Designing a minibinder against a Streptomyces RelE/StbE mRNA interferase

The target is the Streptomyces mRNA interferase RelE/StbE, or possibly one domain of it: MATYEIRFVTEAARQRDSLPAGARRELEKALKEMKANPFKKGKKGSNEVWYWDFGSTGQIMYLVSNRIVTVTVLRLTYV

The starting binder is a helical miniprotein of 68 residues: QFTVDAAEAFMSILNKLAPDGKKASTMQKIIASLKEYAEKTPYKAQVELLIEIFEEYLELLIEKEENQ

Modelled complex:
């Protein structure tokens, strides 16, 4: 069974590390689901960019490469 | 945040204007130009963050064009 690696560009990693604890736990739940299937709850946007909601107000903006089995997080937003 | 917003807008422009089959090569040229610009600007760190995002997107464009 394929499991996707999750990697973060520099700014997205900073956003992740600055989340409040509750939001961070919701992000971790979403990332676990994305590792198993990055398309299951993903909403495909323009330009092959994907969006995945976490918690009540969070959103993950990401790219998927099936060749290297990797999800690359470009941005996290959280209110 | 501003850098990612700018990158997203640029990805939209690239996909609208660059011909199919030429998006990866066009992005490669843009990244090369940004690397040169980074050495001339007081905003080198911000430009390098943009380049990082564009390099990740370039890998995806190459993958998609190879699989067509």
């Amino acid at each position: 069974m394929a499991t996707y690696e999750i990697r973060f560009v520099t700014e997205a990693a900073r956003q992740r590390d600055s989340l409040p604890a509750g939001a961070r736990r919701e992000l971790e739940k979403a990332l676990k689901e994305m590792k198993a299937n990055p398309f299951k709850k993903g909403k495909k946007g323009s330009n092959e960019v994907w969006y995945w909601d976490f918690g009540s107000t969070g959103q993950i903006m990401y790219l998927v490469s099936n060749r290297i089995v990797t999800v690359t997080v470009l941005r996290l937003t959280y209110v | 945040q501003f850098t990612v917003d700018a990158a997203e807008a640029f990805m939209s422009i690239l996909n609208k204007l660059a011909p199919d089959g030429k998006k990866a090569s066009t992005m490669q040229k843009i990244i090369a130009s940004l690397k040169e610009y980074a050495e001339k600007t007081p905003y080198k760190a911000q430009v390098e963050l943009l380049i990082e995002i564009f390099e990740e997107y370039l890998e995806l464009l190459i993958e998609k064009e190879e699989n067509q």

The site spans the target's strands, including M61, L63, T72 and R75, the loops around N47 and R67, and the entry to a helix at V9, T10 and E11. The binder faces it with helices 1 and 3. All structures and binding outcomes here are computed, not measured. Each step edits the incumbent, the best design so far, and is judged against it.

Q: Will the target be bound less tightly after L49→I?

A: No, about equally tightly by prediction. In helix 3, leucine only grazes target E11, while isoleucine rests against it. Rearranging the same hydrophobic bulk seems to matter little, and the starting design stays.

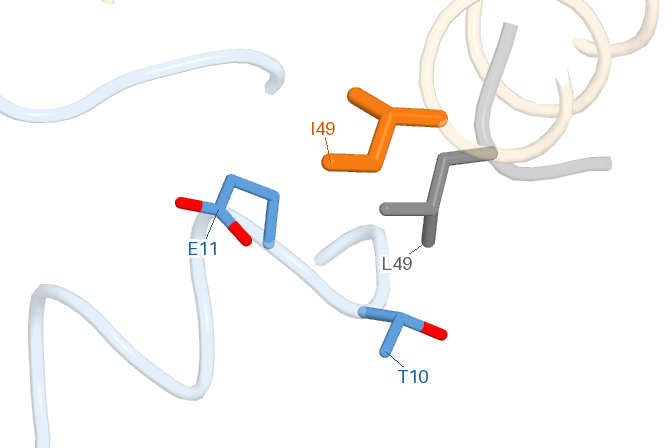
L49→I beside target T10 and E11, with the old side chain gray, the new one orange and target residues blue. Only one of the repeated predictions is pictured each time, with dashes for its possible hydrogen bonds; the text follows the consensus of the predictions, so the two can differ.

Q: Is E52→R tolerated without loss of affinity?

A: No, predicted affinity falls, and the edit is dropped. This helix 3 glutamate lies against target V9 and T10, hydrogen bonding to both the backbone and side chain of T10. Arginine keeps only the V9 contact, probably because a hydrogen bond donor cannot replace an acceptor here.

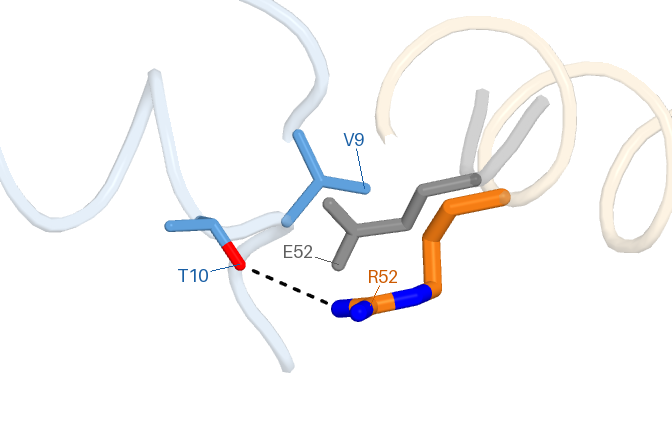
E52→R beside target V9 and T10.

Q: How would you characterise the outcome of Q1→S?

A: Greatly improved binding is predicted, making this the incumbent. At the binder's N terminus, glutamine merely brushes target E11, Q15 and R75, whereas serine hydrogen bonds to E11. A short side chain may be easier to hold in place. Binder Y57 also trades target N47 for the hydrophobic V49 and L74, which may contribute.

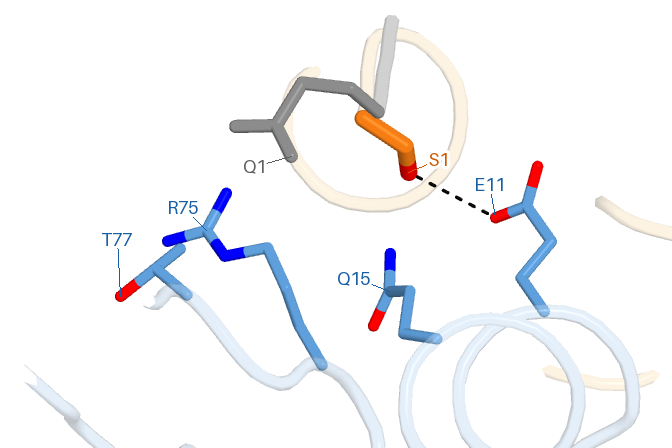
Q1→S with target E11, Q15, R75 and T77.

Q: Does E52→Q make this a weaker binder?

A: Yes, weaker in the model, so glutamate stays. Glutamine retains both hydrogen bonds to target T10 but no longer nestles against it, and binder Y57 loses target V49 and L74. A neutral amide may be a poorer partner than a carboxylate for the start of the target's helix.

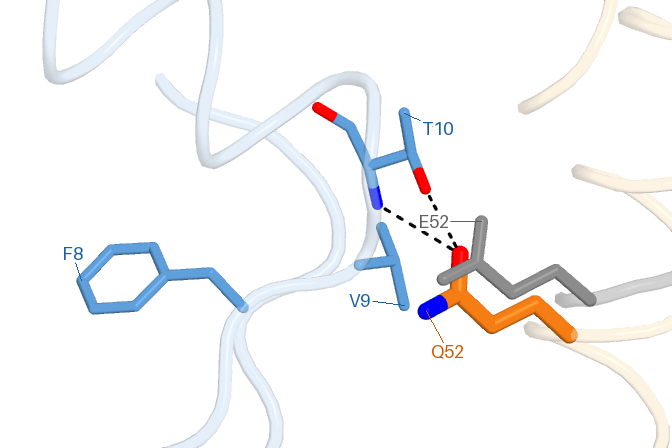
E52→Q near target F8, V9 and T10.

Q: What is the binding outcome of E56→A?

A: A predicted improvement, and it is carried forward. In helix 3, glutamate forms a salt bridge with target R7 and a hydrogen bond to T72; alanine scarcely reaches either. The binder shifts, bringing its A7 against target R75 and breaking its S1 bond to target E11. The contacts do not readily explain the gain, though alanine may spare the cost of stripping water from a charge.

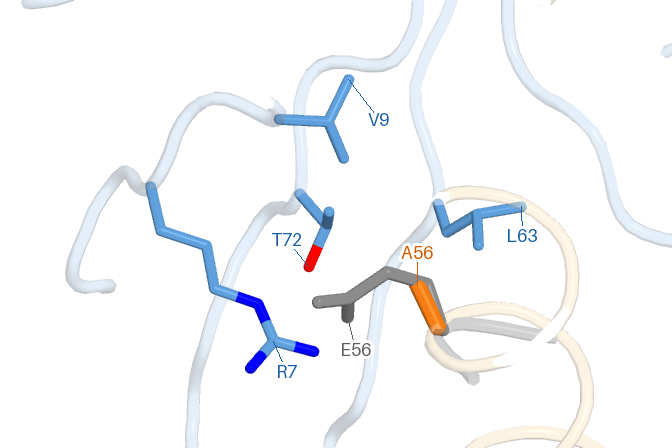
E56→A among target R7, V9, L63 and T72.

Q: Will the target be bound less tightly after E8→L?

A: No, predicted binding is about equal, and the incumbent stands. This helix 1 position exchanges a salt bridge with target R75 for hydrophobic contact with M61. The pose moves and binder S1 regains target E11, so gains and losses may cancel.

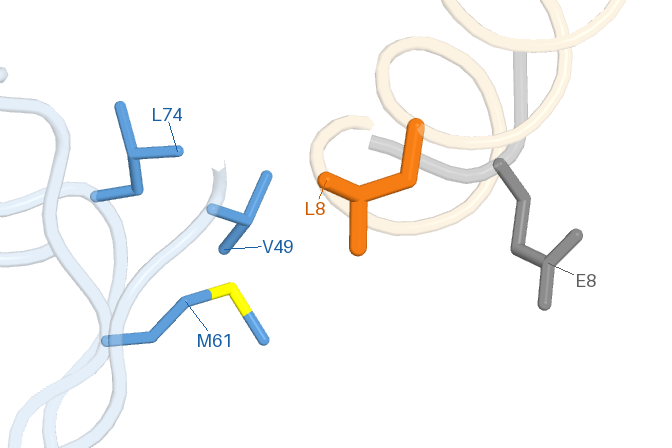
E8→L near target V49, M61 and L74, with the old binder laid onto the new pose.

Q: Is L49→F/I53→L/E63→Y tolerated without loss of affinity?

A: No, much predicted affinity is lost, and these helix 3 edits are discarded. Position 49 moves from target T10 to V9 and E11, while position 53 loses target L74. Tyrosine gives up glutamate's hydrogen bonds to target S65 and the backbone of N66 and R67. That lost network is a plausible cause, but with three edits and a shifted pose, none can be singled out.

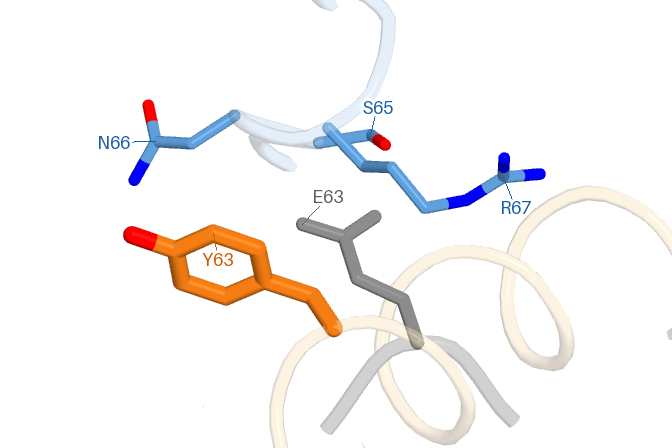
E63→Y beside target S65, N66 and R67.

Q: How would you characterise the outcome of A7→H/K22→N/E52→W?

A: Severely impaired binding is predicted, so the incumbent remains. Beforehand, binder A7 touches target M61 and R75, binder loop residue K22 hydrogen bonds to target N47, and binder E52 holds target T10. Afterwards the binder cannot be placed reliably, leaving no new contacts to interpret.

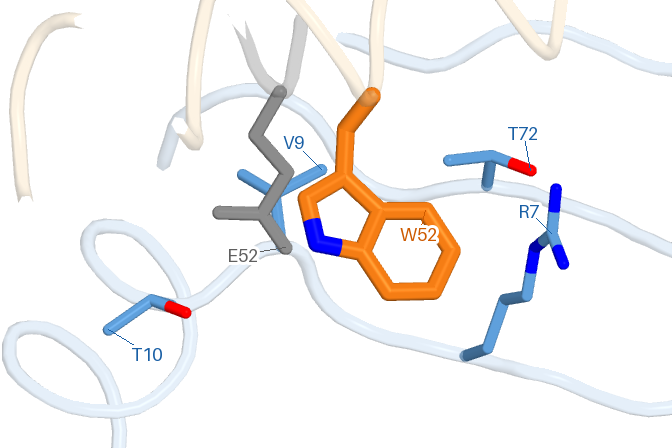
E52→W with target R7, V9, T10 and T72.

Q: Does L49→H make this a weaker binder?

A: Yes, it is predicted to be weaker, and leucine stays. Leucine rests on target T10, while histidine meets V9 and E11 in a shifted pose that parts binder A7 from target R75. A polar ring may suit this spot less well than leucine or isoleucine.

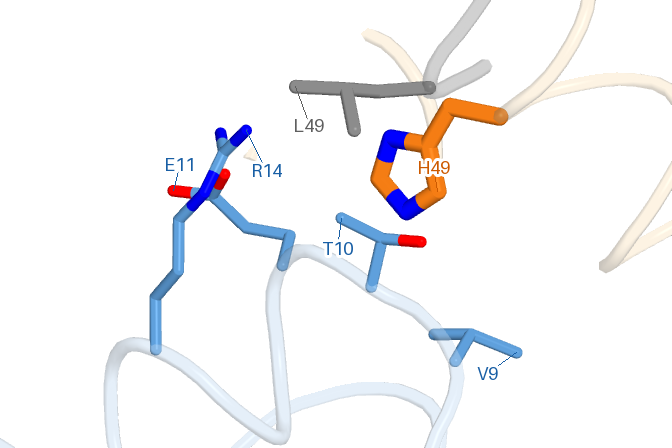
L49→H near target V9, T10, E11 and R14.

Q: What is the binding outcome of A7→M/E8→W/E52→R?

A: A large predicted reduction, and nothing is kept. As the binder moves, position 7 leaves target M61 and R75 for L74, and position 8 swaps its salt bridge for contact with target S46, V49 and M61. Arginine at 52 finds no lasting partner. Losing the bonds to target T10 probably hurts, as with E52→R alone, though the other edits may add to it.

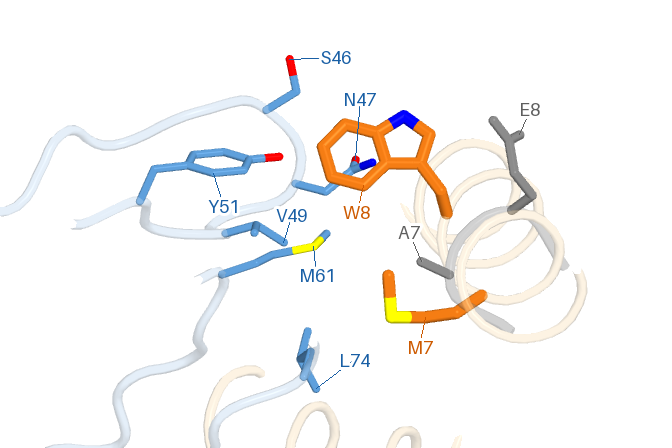
E8→W and A7→M with target S46, N47, V49, Y51, M61 and L74, the old binder laid onto the new pose.

Q: Will the target be bound less tightly after L49→M/A56→S/E63→Q?

A: Yes, far less tightly by prediction, so the incumbent holds. Methionine adds contact with target E11, and serine gains a hydrogen bond to target R7. Glutamine keeps the bonds to the backbone of target N66 and R67 but loses S65, and the pose shifts. Position 63 may need its carboxylate, although this step does not isolate it.

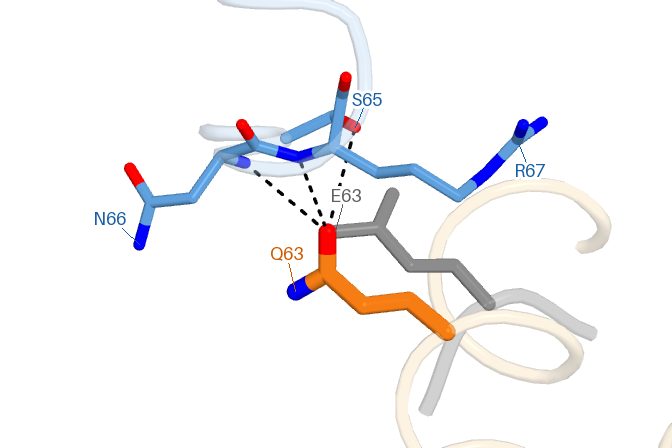
E63→Q beside target S65, N66 and R67.

Q: Is E8→L/E39→K/L60→V tolerated without loss of affinity?

A: Yes, and predicted affinity even improves, so all three edits enter the incumbent. Position 8 again trades target R75 for M61. In helix 3, valine touches target E48 where leucine touched L63, while position 39, in helix 2, has no stable target contact before or after. The binder resettles with its S1 bonded to target E11 and R75. Since E8→L alone changes little, the gain presumably needs one or both of its companions.

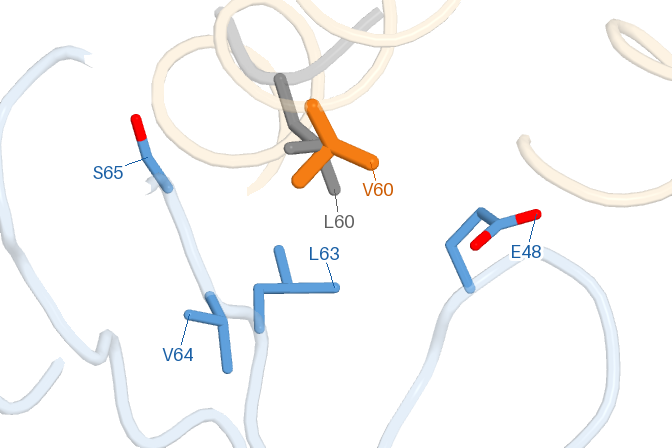
L60→V among target E48, L63, V64 and S65.

Q: How would you characterise the outcome of D5→T?

A: Essentially unchanged binding in the model, so aspartate stays. Its salt bridge from helix 1 to target R75 becomes a hydrogen bond from threonine, suggesting that a neutral polar partner serves about as well.

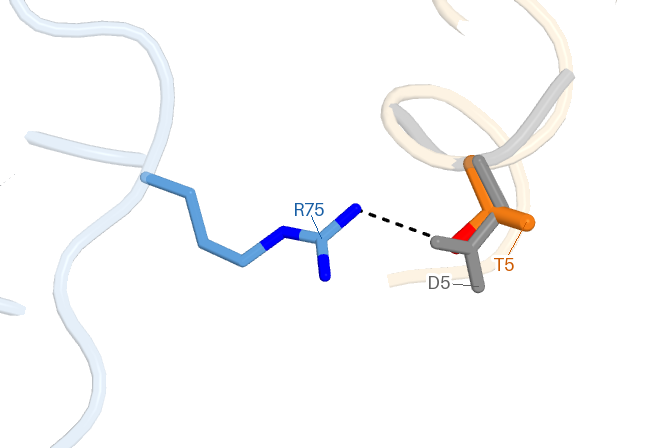
D5→T beside target R75.

Q: Does I62→K make this a weaker binder?

A: No, predicted binding is about the same, and the edit is not adopted. Isoleucine in helix 3 hardly reaches target R67, and lysine puts a second positive charge close to it. Its flexibility and the surrounding water may soften the repulsion.

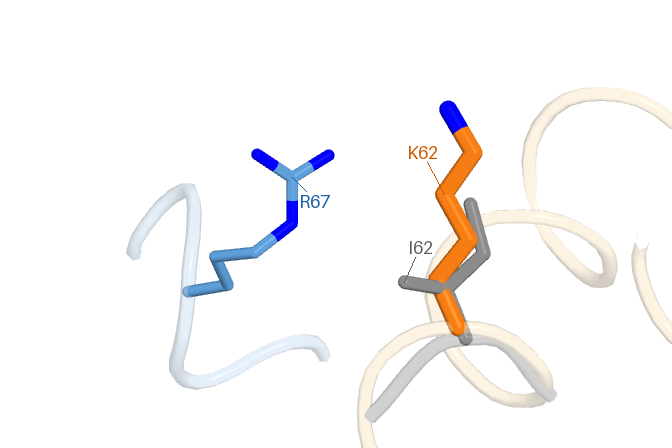
I62→K beside target R67.

Q: What is the binding outcome of M11→L/A32→P/L49→E?

A: A predicted reduction, leaving the incumbent in place. Position 11 in helix 1 stays marginal to the interface. Proline at 32 makes no steady target contact but could strain helix 2. Glutamate at 49 leaves target V9 and bonds to the backbone of target E11, close to that residue's negative charge, while binder S1 loses its bonds there. Either repulsion or helix strain could be responsible.

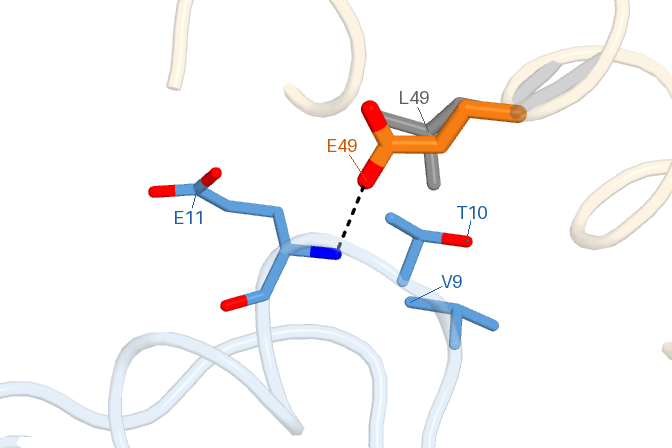
L49→E near target V9, T10 and E11.

Q: Will the target be bound less tightly after V4→W?

A: Yes, less tightly by prediction, so valine stays. From helix 1, valine leans on target R75. Tryptophan also reaches target M61 and L74 and bonds to the L74 backbone, but binder S1 loses its bonds to target E11 and R75. The large ring seems to gain its contacts at the N terminus's expense.

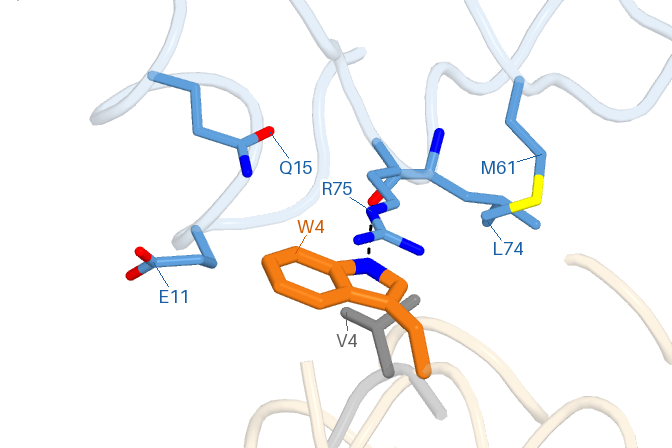
V4→W among target E11, Q15, M61, L74 and R75.

Q: Is L8→Y tolerated without loss of affinity?

A: Yes, with predicted affinity about unchanged, so leucine remains. Tyrosine keeps target M61 and adds V49, while binder S1 loses its backbone bond to target R75. There appears to be room for a ring here, but little reward for one.

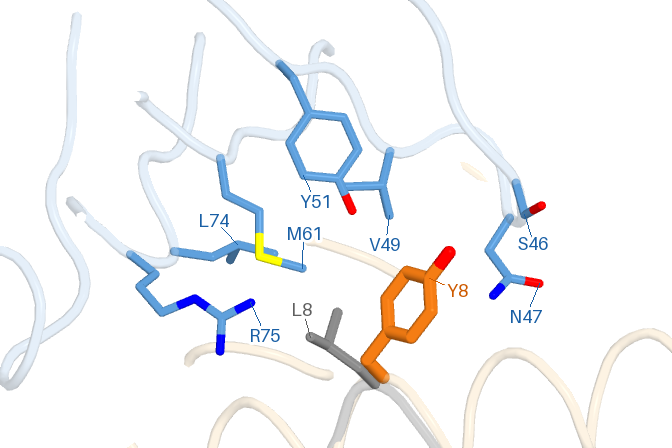
L8→Y with target S46, N47, V49, Y51, M61, L74 and R75.

Q: How would you characterise the outcome of L8→F/L49→F/E52→W?

A: Impaired binding is predicted, and the edits are set aside. The phenylalanines broaden contact, adding target N47 and V49 at position 8 and target T10 at position 49. Tryptophan lies against target F8 and V9 but lacks glutamate's hydrogen bonds to T10. That loss is a likely contributor, given the single edits at 52.

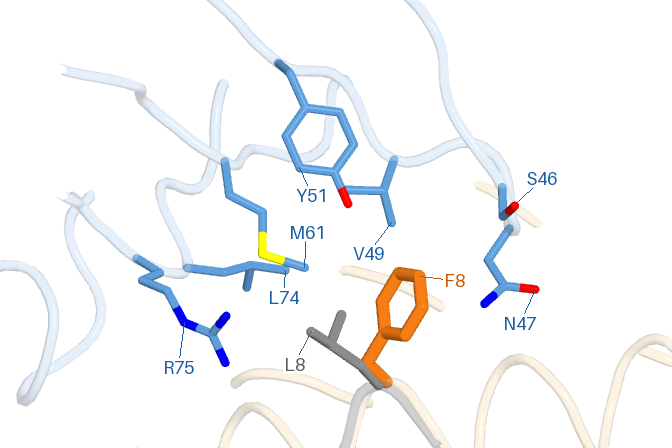
L8→F with target S46, N47, V49, Y51, M61, L74 and R75.

The best design overall carries Q1→S/E8→L/E39→K/E56→A/L60→V and is predicted, with a confidently modelled interface, to bind far better than the start: SFTVDAALAFMSILNKLAPDGKKASTMQKIIASLKEYAKKTPYKAQVELLIEIFEAYLEVLIEKEENQ

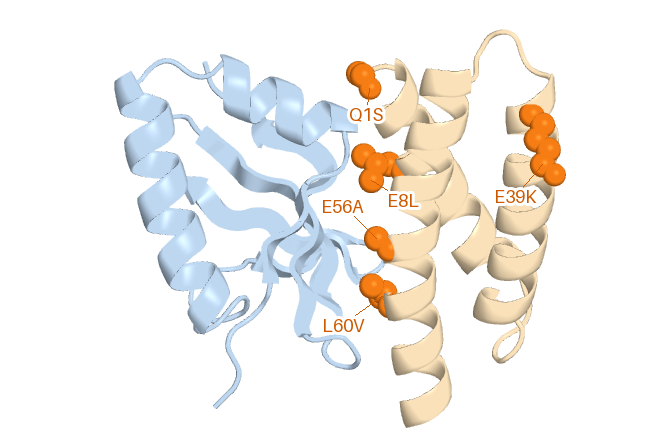
The final complex, with the target pale blue, the binder pale orange and side chains that differ from the start as orange spheres.

For this target, the predictions favor precisely placed polar groups around modest hydrophobic contacts. The clearest preferences are serine at binder position 1, near target E11, and glutamate at 52, hydrogen bonded to target T10. Glutamate at 63, bonded to target S65, N66 and R67, also looks worth keeping, though that evidence comes only from combined edits.

Between these anchors, the predictions favor alanine over glutamate at 56, valine over tryptophan at 4, and leucine or isoleucine at 49. Valine at 60 and lysine at 39 are supported only as part of a group, while positions 5, 8 and 62 accept the alternatives tried. The changes to avoid are replacing binder E52, putting histidine at 49, and adding bulk that wins contacts by displacing the anchoring hydrogen bonds.